Engineer: The target is a c-type cytochrome from Sulfuricurvum sp.

Target sequence: MTKYLLSFMVSVPLVYGASAGMKIYGQTCVECHGADGKEVSIAGKAIAGSSGALAKLTGYKNGTYGGDQKAVMEGNVATLSDADMKAVSEFVDTLK

Starting binder: SREQREEMRRLVRAYKRARRRLGGRDEAALERYYRQSIRIFRGAFGVSEEEAKRAFERELAAQ

In silico complex, binder last:
Amino acid sequence: MTKYLLSFMVSVPLVYGASAGMKIYGQTCVECHGADGKEVSIAGKAIAGSSGALAKLTGYKNGTYGGDQKAVMEGNVATLSDADMKAVSEFVDTLK
Amino acid sequence: SREQREEMRRLVRAYKRARRRLGGRDEAALERYYRQSIRIFRGAFGVSEEEAKRAFERELAAQ
């Protein structure tokens, strides 16, 4: 009887890392990037459909990554903890 | 709460930009955008879908 494997997976609560990532995204990212990550009029390019958001955010914070919007993104990332960056990057990587 | 109102203001401002881009051109995409906005708010604050929709509508009317 493998019932507890199904039970654990089915009963996994709705309050998970996605909620932390969504909170940070709503606080810091959504106005420029849009709820779907496809806003380009402020951000210059869509972030939806990309991968590796954590590496990009880390590079922004360290000053080792960036394009036309480097300074803006460095400022926005500067106050995020490593845990915050992980949480929001996981959410961003779900955007198509 | 104050934090929720501030986030809803940001979500609604972003929605209005998306509506300029998508409204009249791709209403299904605008509906998906709206649903994502609600999902983000609910993920952030753990409120019901109805609570999030009411807050969104109230803020949209206020802007």
């Amino acid at each position: 009887m493998t019932k507890y494997l199904l039970s654990f997976m089915v009963s996994v609560p709705l309050v998970y890392g996605a909620s932390a990532g969504m909170k940070i995204y709503g606080q810091t990212c959504v106005e420029c990037h849009g709820a779907d990550g496809k806003e380009v009029s402020i951000a210059g390019k869509a972030i939806a459909g990309s991968s590796g958001a954590l590496a990009k955010l880390t590079g922004y914070k360290n000053g080792t990554y960036g394009g036309d919007q480097k300074a803006v993104m460095e400022g926005n990332v500067a106050t995020l903890s490593d845990a915050d960056m992980k949480a929001v990057s996981e959410f961003v990587d779900t955007l198509k | 709460s104050r934090e929720q109102r501030e986030e809803m203001r940001r979500l609604v401002r972003a929605y209005k930009r998306a509506r300029r881009r998508l409204g009249g051109r791709d209403e299904a995409a605008l509906e998906r955008y709206y649903r994502q906005s609600i999902r983000i708010f609910r993920g952030a604050f753990g409120v019901s879908e109805e609570e999030a929709k009411r807050a969104f509508e109230r803020e949209l009317a206020a802007q």

Every structure and change in binding discussed here is a prediction rather than a measurement. What does Y33N do in the binder's second helix?

Analyst: It outperforms the start in silico and becomes the parent sequence. Tyrosine lies against target Gly34, Ala35 and Asp36 and hydrogen-bonds to the Ala35 backbone, while asparagine keeps only Asp36. Binder Arg21 settles against target Glu39, but the contacts don't clearly explain the gain.

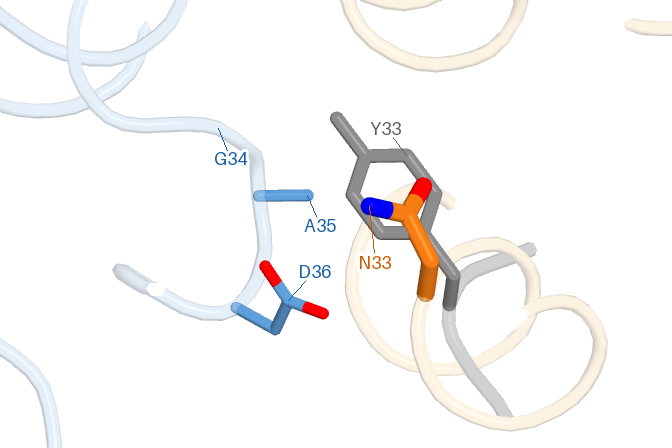
Y33N beside target Gly34, Ala35 and Asp36, with the old side chain gray, the new one orange and target residues blue. Each close-up shows one of several predicted models, with close polar atoms joined by dashes; the discussion ignores those that don't recur across predictions.

Engineer: What about N33L+Q36M+G43S, all in that helix?

Analyst: The design scores far below the parent sequence. The original residues meet target Asp36, Ala35 and Ser19, respectively, but the mutant cannot be placed reliably, so the cause is unclear.

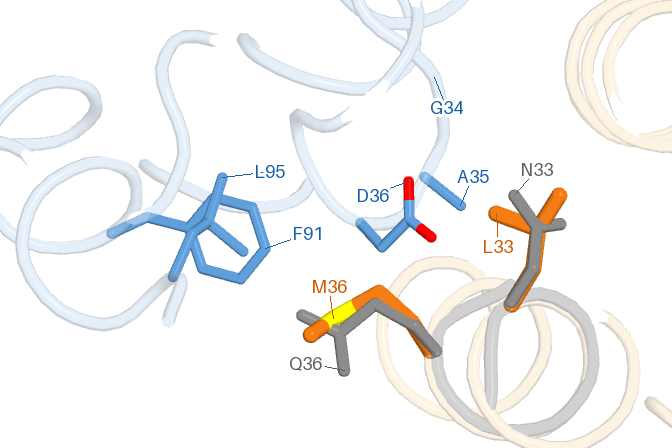
Q36M and N33L, overlaid on the earlier design's pose, near target Ala35, Asp36, Phe91 and Leu95.

Engineer: And R21Q+A29L, one in each helix?

Analyst: The predicted effect is strongly negative, with no dependable bound structure. Glutamine lacks the charge for binder Arg21's salt bridge to target Glu39, though added bulk near target Asp36 could also matter.

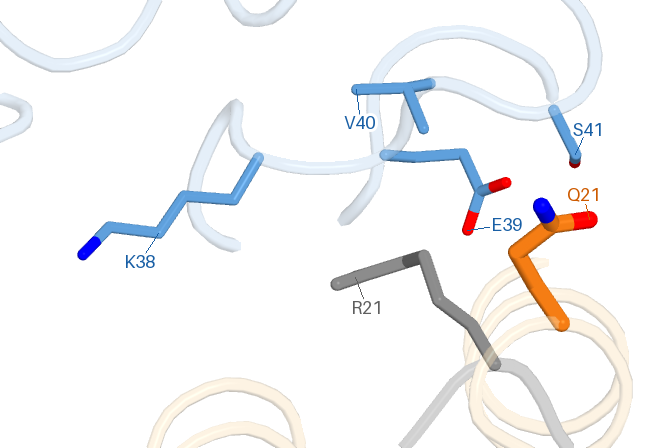
R21Q with target Lys38, Glu39, Val40 and Ser41.

Engineer: How does E7F+Q36M fare?

Analyst: It is more likely to bind, by the model, and becomes the parent sequence. In the first helix, glutamate meets only target Gly26, whereas phenylalanine also covers Lys23 and Gln27, plausibly because glycine leaves room for a ring. Methionine reaches beyond target Ala35 to hydrophobic Phe91 and Leu95. Either mutation could supply the gain.

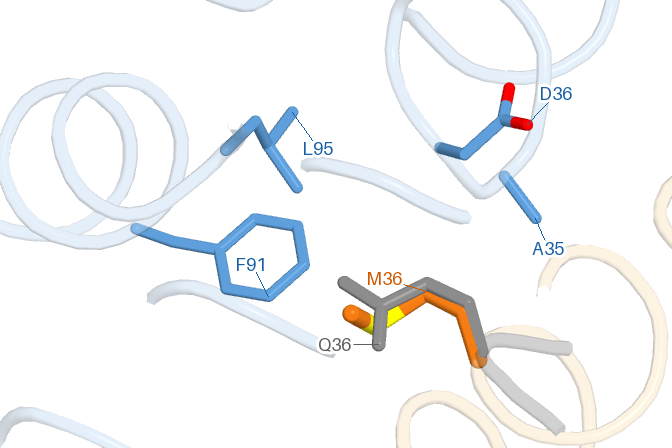
Q36M among target Ala35, Asp36, Phe91 and Leu95.

Engineer: What happens with L11M+M36R?

Analyst: It underperforms the parent sequence in silico. Binder position 11, in the first helix, still rests on target Val30. Arginine loses target Phe91 and brings charge beside Leu95, which may suit that nonpolar patch poorly.

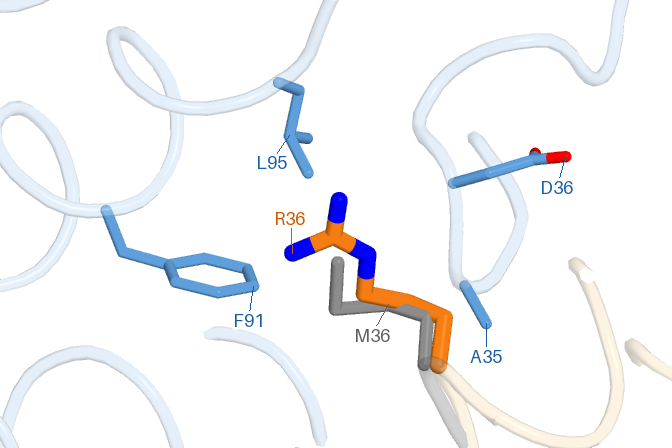
M36R near target Ala35, Phe91 and Leu95.

Engineer: And F7L+I40M?

Analyst: The pair is predicted to be very damaging. Leucine keeps target Gly26 but gives up Lys23 and Gln27. In the second helix, methionine retains isoleucine's partners and adds target Val30, while binder Arg10 loses its hydrogen bond to the target backbone. The extra reach may not repay the missing ring.

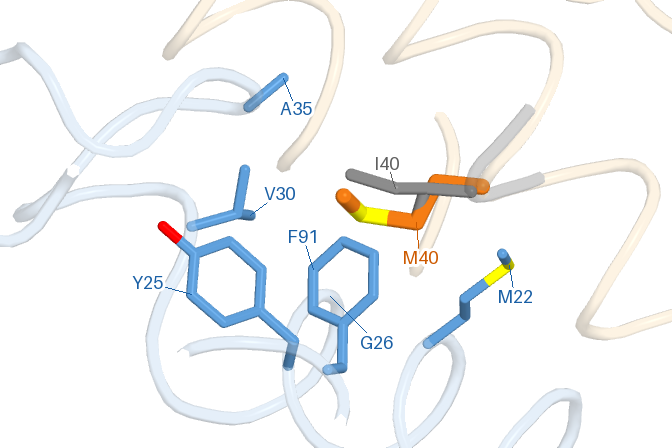
I40M amid target Met22, Tyr25, Val30, Ala35 and Phe91.

Engineer: What does A14P+A18F+F45H give?

Analyst: It scores below the parent sequence. Proline loosens binder Ala14's contact with target Val30 and may distort the first helix. The new phenylalanine only grazes target Asp36, and histidine, in the second helix, finds no lasting partner.

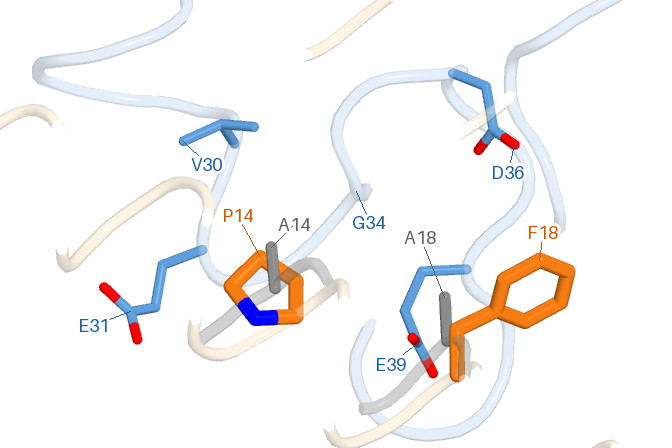
A14P and A18F near target Val30, Glu31, Asp36 and Glu39.

Engineer: How about A14G+M36L?

Analyst: The predicted effect is negative. Glycine removes the methyl group resting on target Val30 and generally weakens helices. Leucine, shorter than methionine, keeps target Ala35 and Leu95 but trades Phe91 for Asp36.

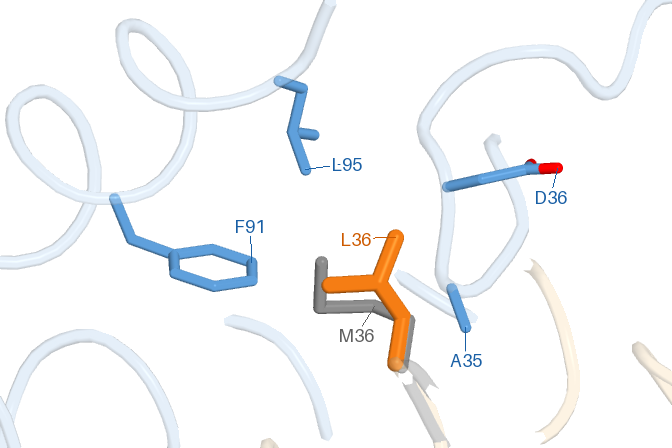
M36L with target Ala35, Asp36, Phe91 and Leu95.

Engineer: And E3L+A14W+N33R?

Analyst: By the model, this design is far less likely to bind, and its placement is uncertain. Leucine cannot keep the salt bridge from binder Glu3, early in the first helix, to target Lys23, and tryptophan may crowd target Val30.

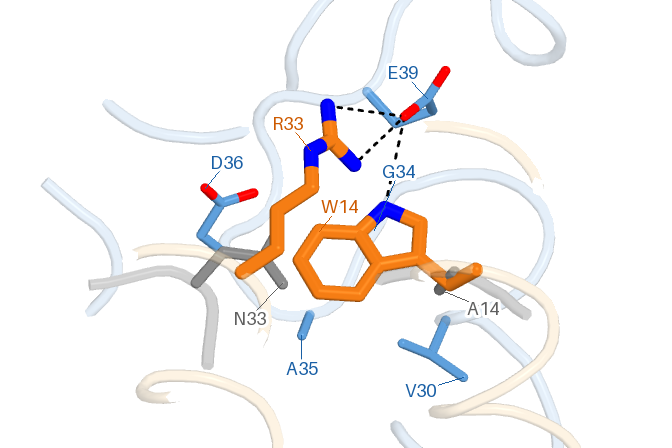
A14W and N33R near target Val30, Ala35 and Asp36.

Engineer: What comes of L22A+M36R+G43D?

Analyst: It underperforms heavily in silico. Arginine again loses target Phe91, while aspartate keeps the backbone hydrogen bond to target Ser19 but sets a charge against nonpolar Met22. Binder position 22, in the first helix, has no stable target contact either way, so any effect there is probably indirect.

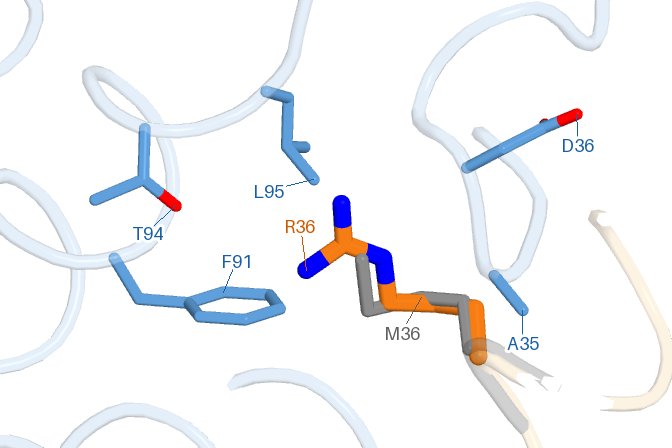
M36R beside target Ala35, Phe91, Thr94 and Leu95.

Engineer: What about A14L+G43H?

Analyst: It scores far below the parent sequence. Both mutations enlarge small residues, facing target Val30 and Ser19 respectively. Crowding is plausible, but there is no trustworthy complex to show it.

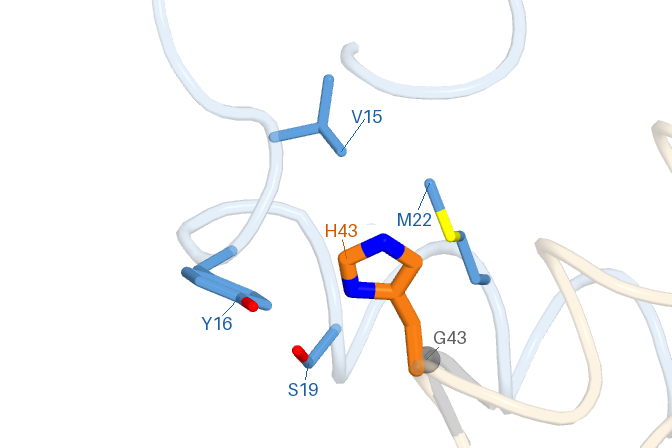
G43H with target Val15, Tyr16, Ser19 and Met22.

Engineer: And M36E+G43A?

Analyst: The pair is predicted to be tolerated, about level with the parent sequence, which stays. Glutamate loses target Phe91 and Leu95, while alanine exchanges a backbone hydrogen bond to target Ser19 for contact with Met22. The mutations may offset each other, or methionine's reach may be dispensable.

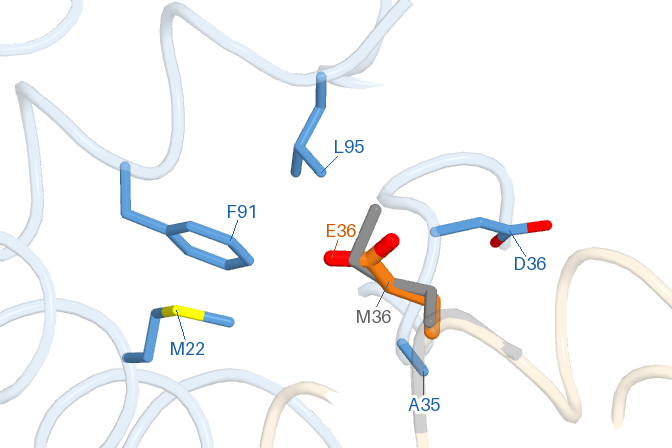
M36E near target Ala35, Phe91 and Leu95.

Engineer: How does E3R+R13D+R17F do in the first helix?

Analyst: It is predicted to be damaging. Salt bridges to target Lys23 and Glu31 vanish, and aspartate puts like charge beside Glu31. Phenylalanine lies against target Glu39, Ser41 and Ile42 but cannot make arginine's hydrogen bond to the Glu31 backbone. Poorer charge matching is a likely cause.

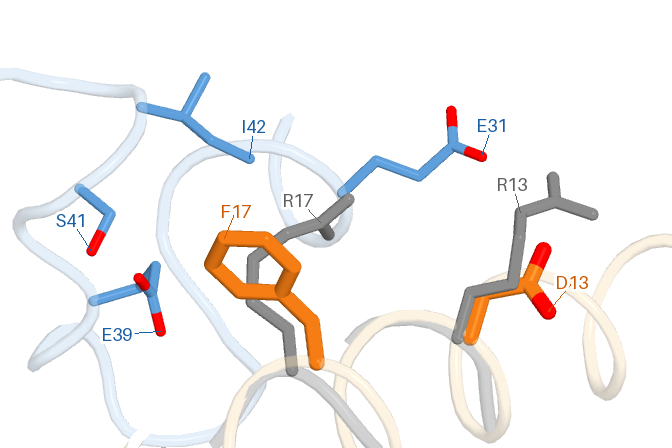
R17F and R13D with target Glu31, Glu39, Ser41 and Ile42.

Engineer: What does F7W+R21L do?

Analyst: Binding is much less likely, by the model. Tryptophan covers the same target residues as phenylalanine, but leucine drops the salt bridge to target Glu39. Binder Ala14 and Ile40 also lose target Val30 and Met22, respectively, suggesting a shifted fit.

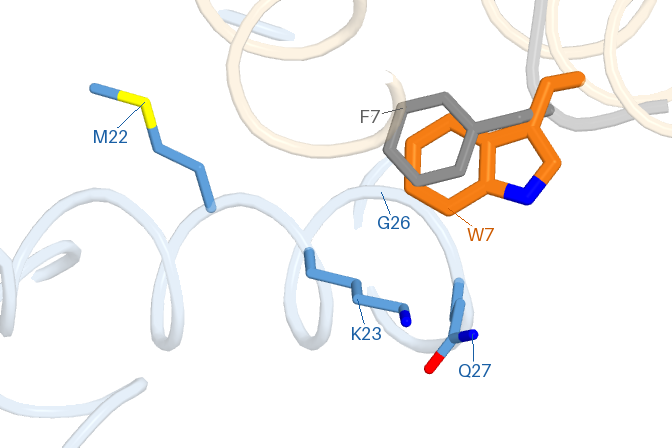
F7W beside target Met22, Lys23, Gly26 and Gln27.

Engineer: And S37K alone, in the second helix?

Analyst: Its predicted effect is sharply negative, and no convincing binding arrangement emerges. Serine only brushes target Ala35, so there may be too little room for a long, charged side chain.

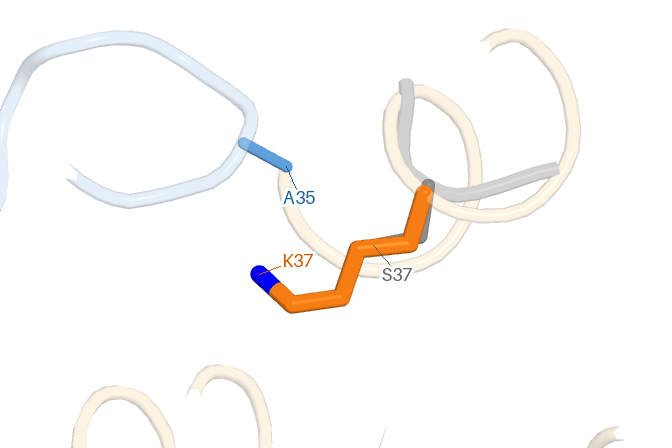
S37K next to target Ala35.

Engineer: What happens with A18D+G43H?

Analyst: It greatly underperforms the parent sequence in silico. Aspartate sits near target Asp36 and Glu39, and repulsion may explain why binder Arg17 and Arg21 no longer lie snugly against that glutamate. Histidine keeps the backbone bond to target Ser19 and adds Met22, leaving its role unclear.

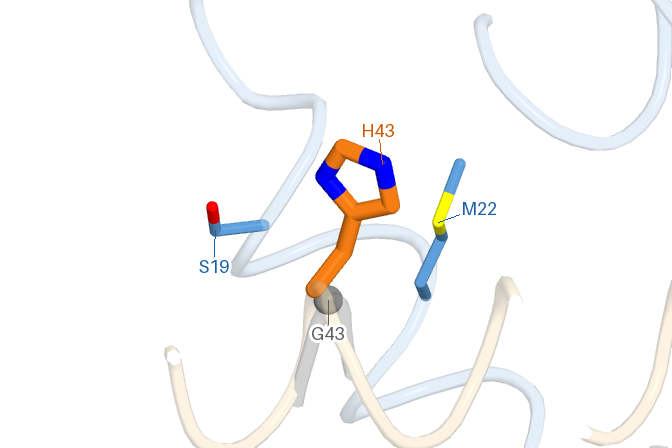
G43H with target Ser19 and Met22.

Engineer: How about N33D+S37F?

Analyst: This is predicted to be highly damaging. Aspartate replaces a neutral contact with like charge beside target Asp36. Phenylalanine reaches target Val30 and Ala35, but binder Ala14 loses that valine, as though the ring wedges the first helix away.

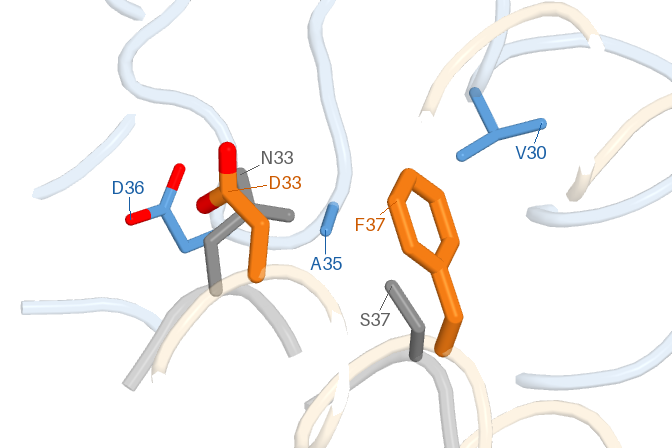
N33D and S37F near target Val30, Ala35 and Asp36.

Engineer: And E3Q+R10A+R32E?

Analyst: It scores above the parent sequence and replaces it. In the second helix, binder Arg32 sits near the like charge of target Lys38, whereas glutamate forms a salt bridge there, despite nearby target Asp36. Glutamine gives up the bridge to target Lys23, and alanine still touches target Glu31 but loses the hydrogen bond to the Gly26 backbone. The charge reversal may outweigh those losses, but no design isolates it.

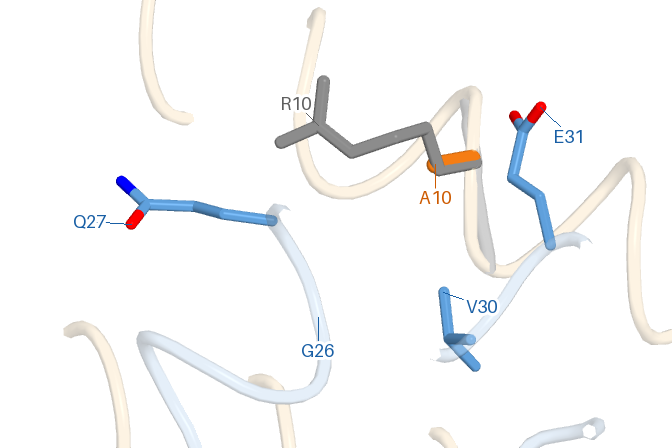
R10A with target Gly26, Gln27, Val30 and Glu31.

Engineer: Which design is best overall?

Analyst: That one, which carries E3Q+E7F+R10A+R32E+Y33N+Q36M. It far outperforms the start in silico, with a confidently predicted interface.

Final binder: SRQQREFMRALVRAYKRARRRLGGRDEAALEENYRMSIRIFRGAFGVSEEEAKRAFERELAAQ

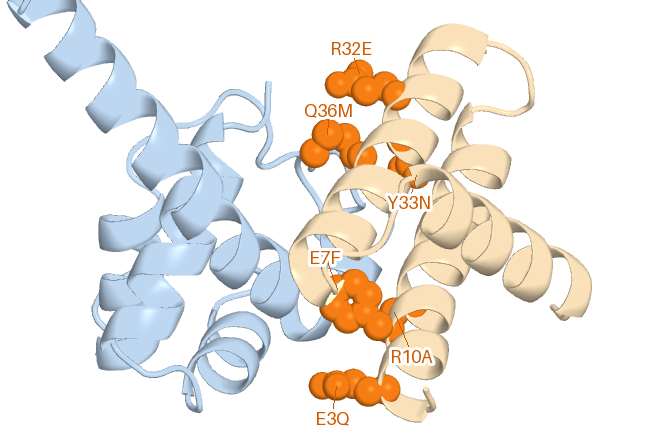
The final complex, with the target pale blue, the binder pale orange and side chains that differ from the start as orange spheres.

Engineer: What does this target want from a binder?

Analyst: The predictions favor a nonpolar center with matched charges around it. Binder Phe7 lays a ring over target Gly26, binder Leu11 and Ala14 meet target Val30, and binder Ile40 sits against target Met22, Tyr25, Ala35 and Phe91. Binder Met36 also reaches target Phe91, although glutamate there is tolerated alongside G43A.

At the edge, they favor binder Arg13, Arg17 and Arg21 facing target Glu31 and Glu39, binder Glu32 facing target Lys38, and asparagine over tyrosine at binder position 33.

They disfavor acidic residues at binder positions 13, 18 and 33, losing Arg21, replacing Ala14, bulk at 37, and residues larger than alanine at 43. Most of these preferences are inferred from combined mutations, since only Y33N and S37K appear alone.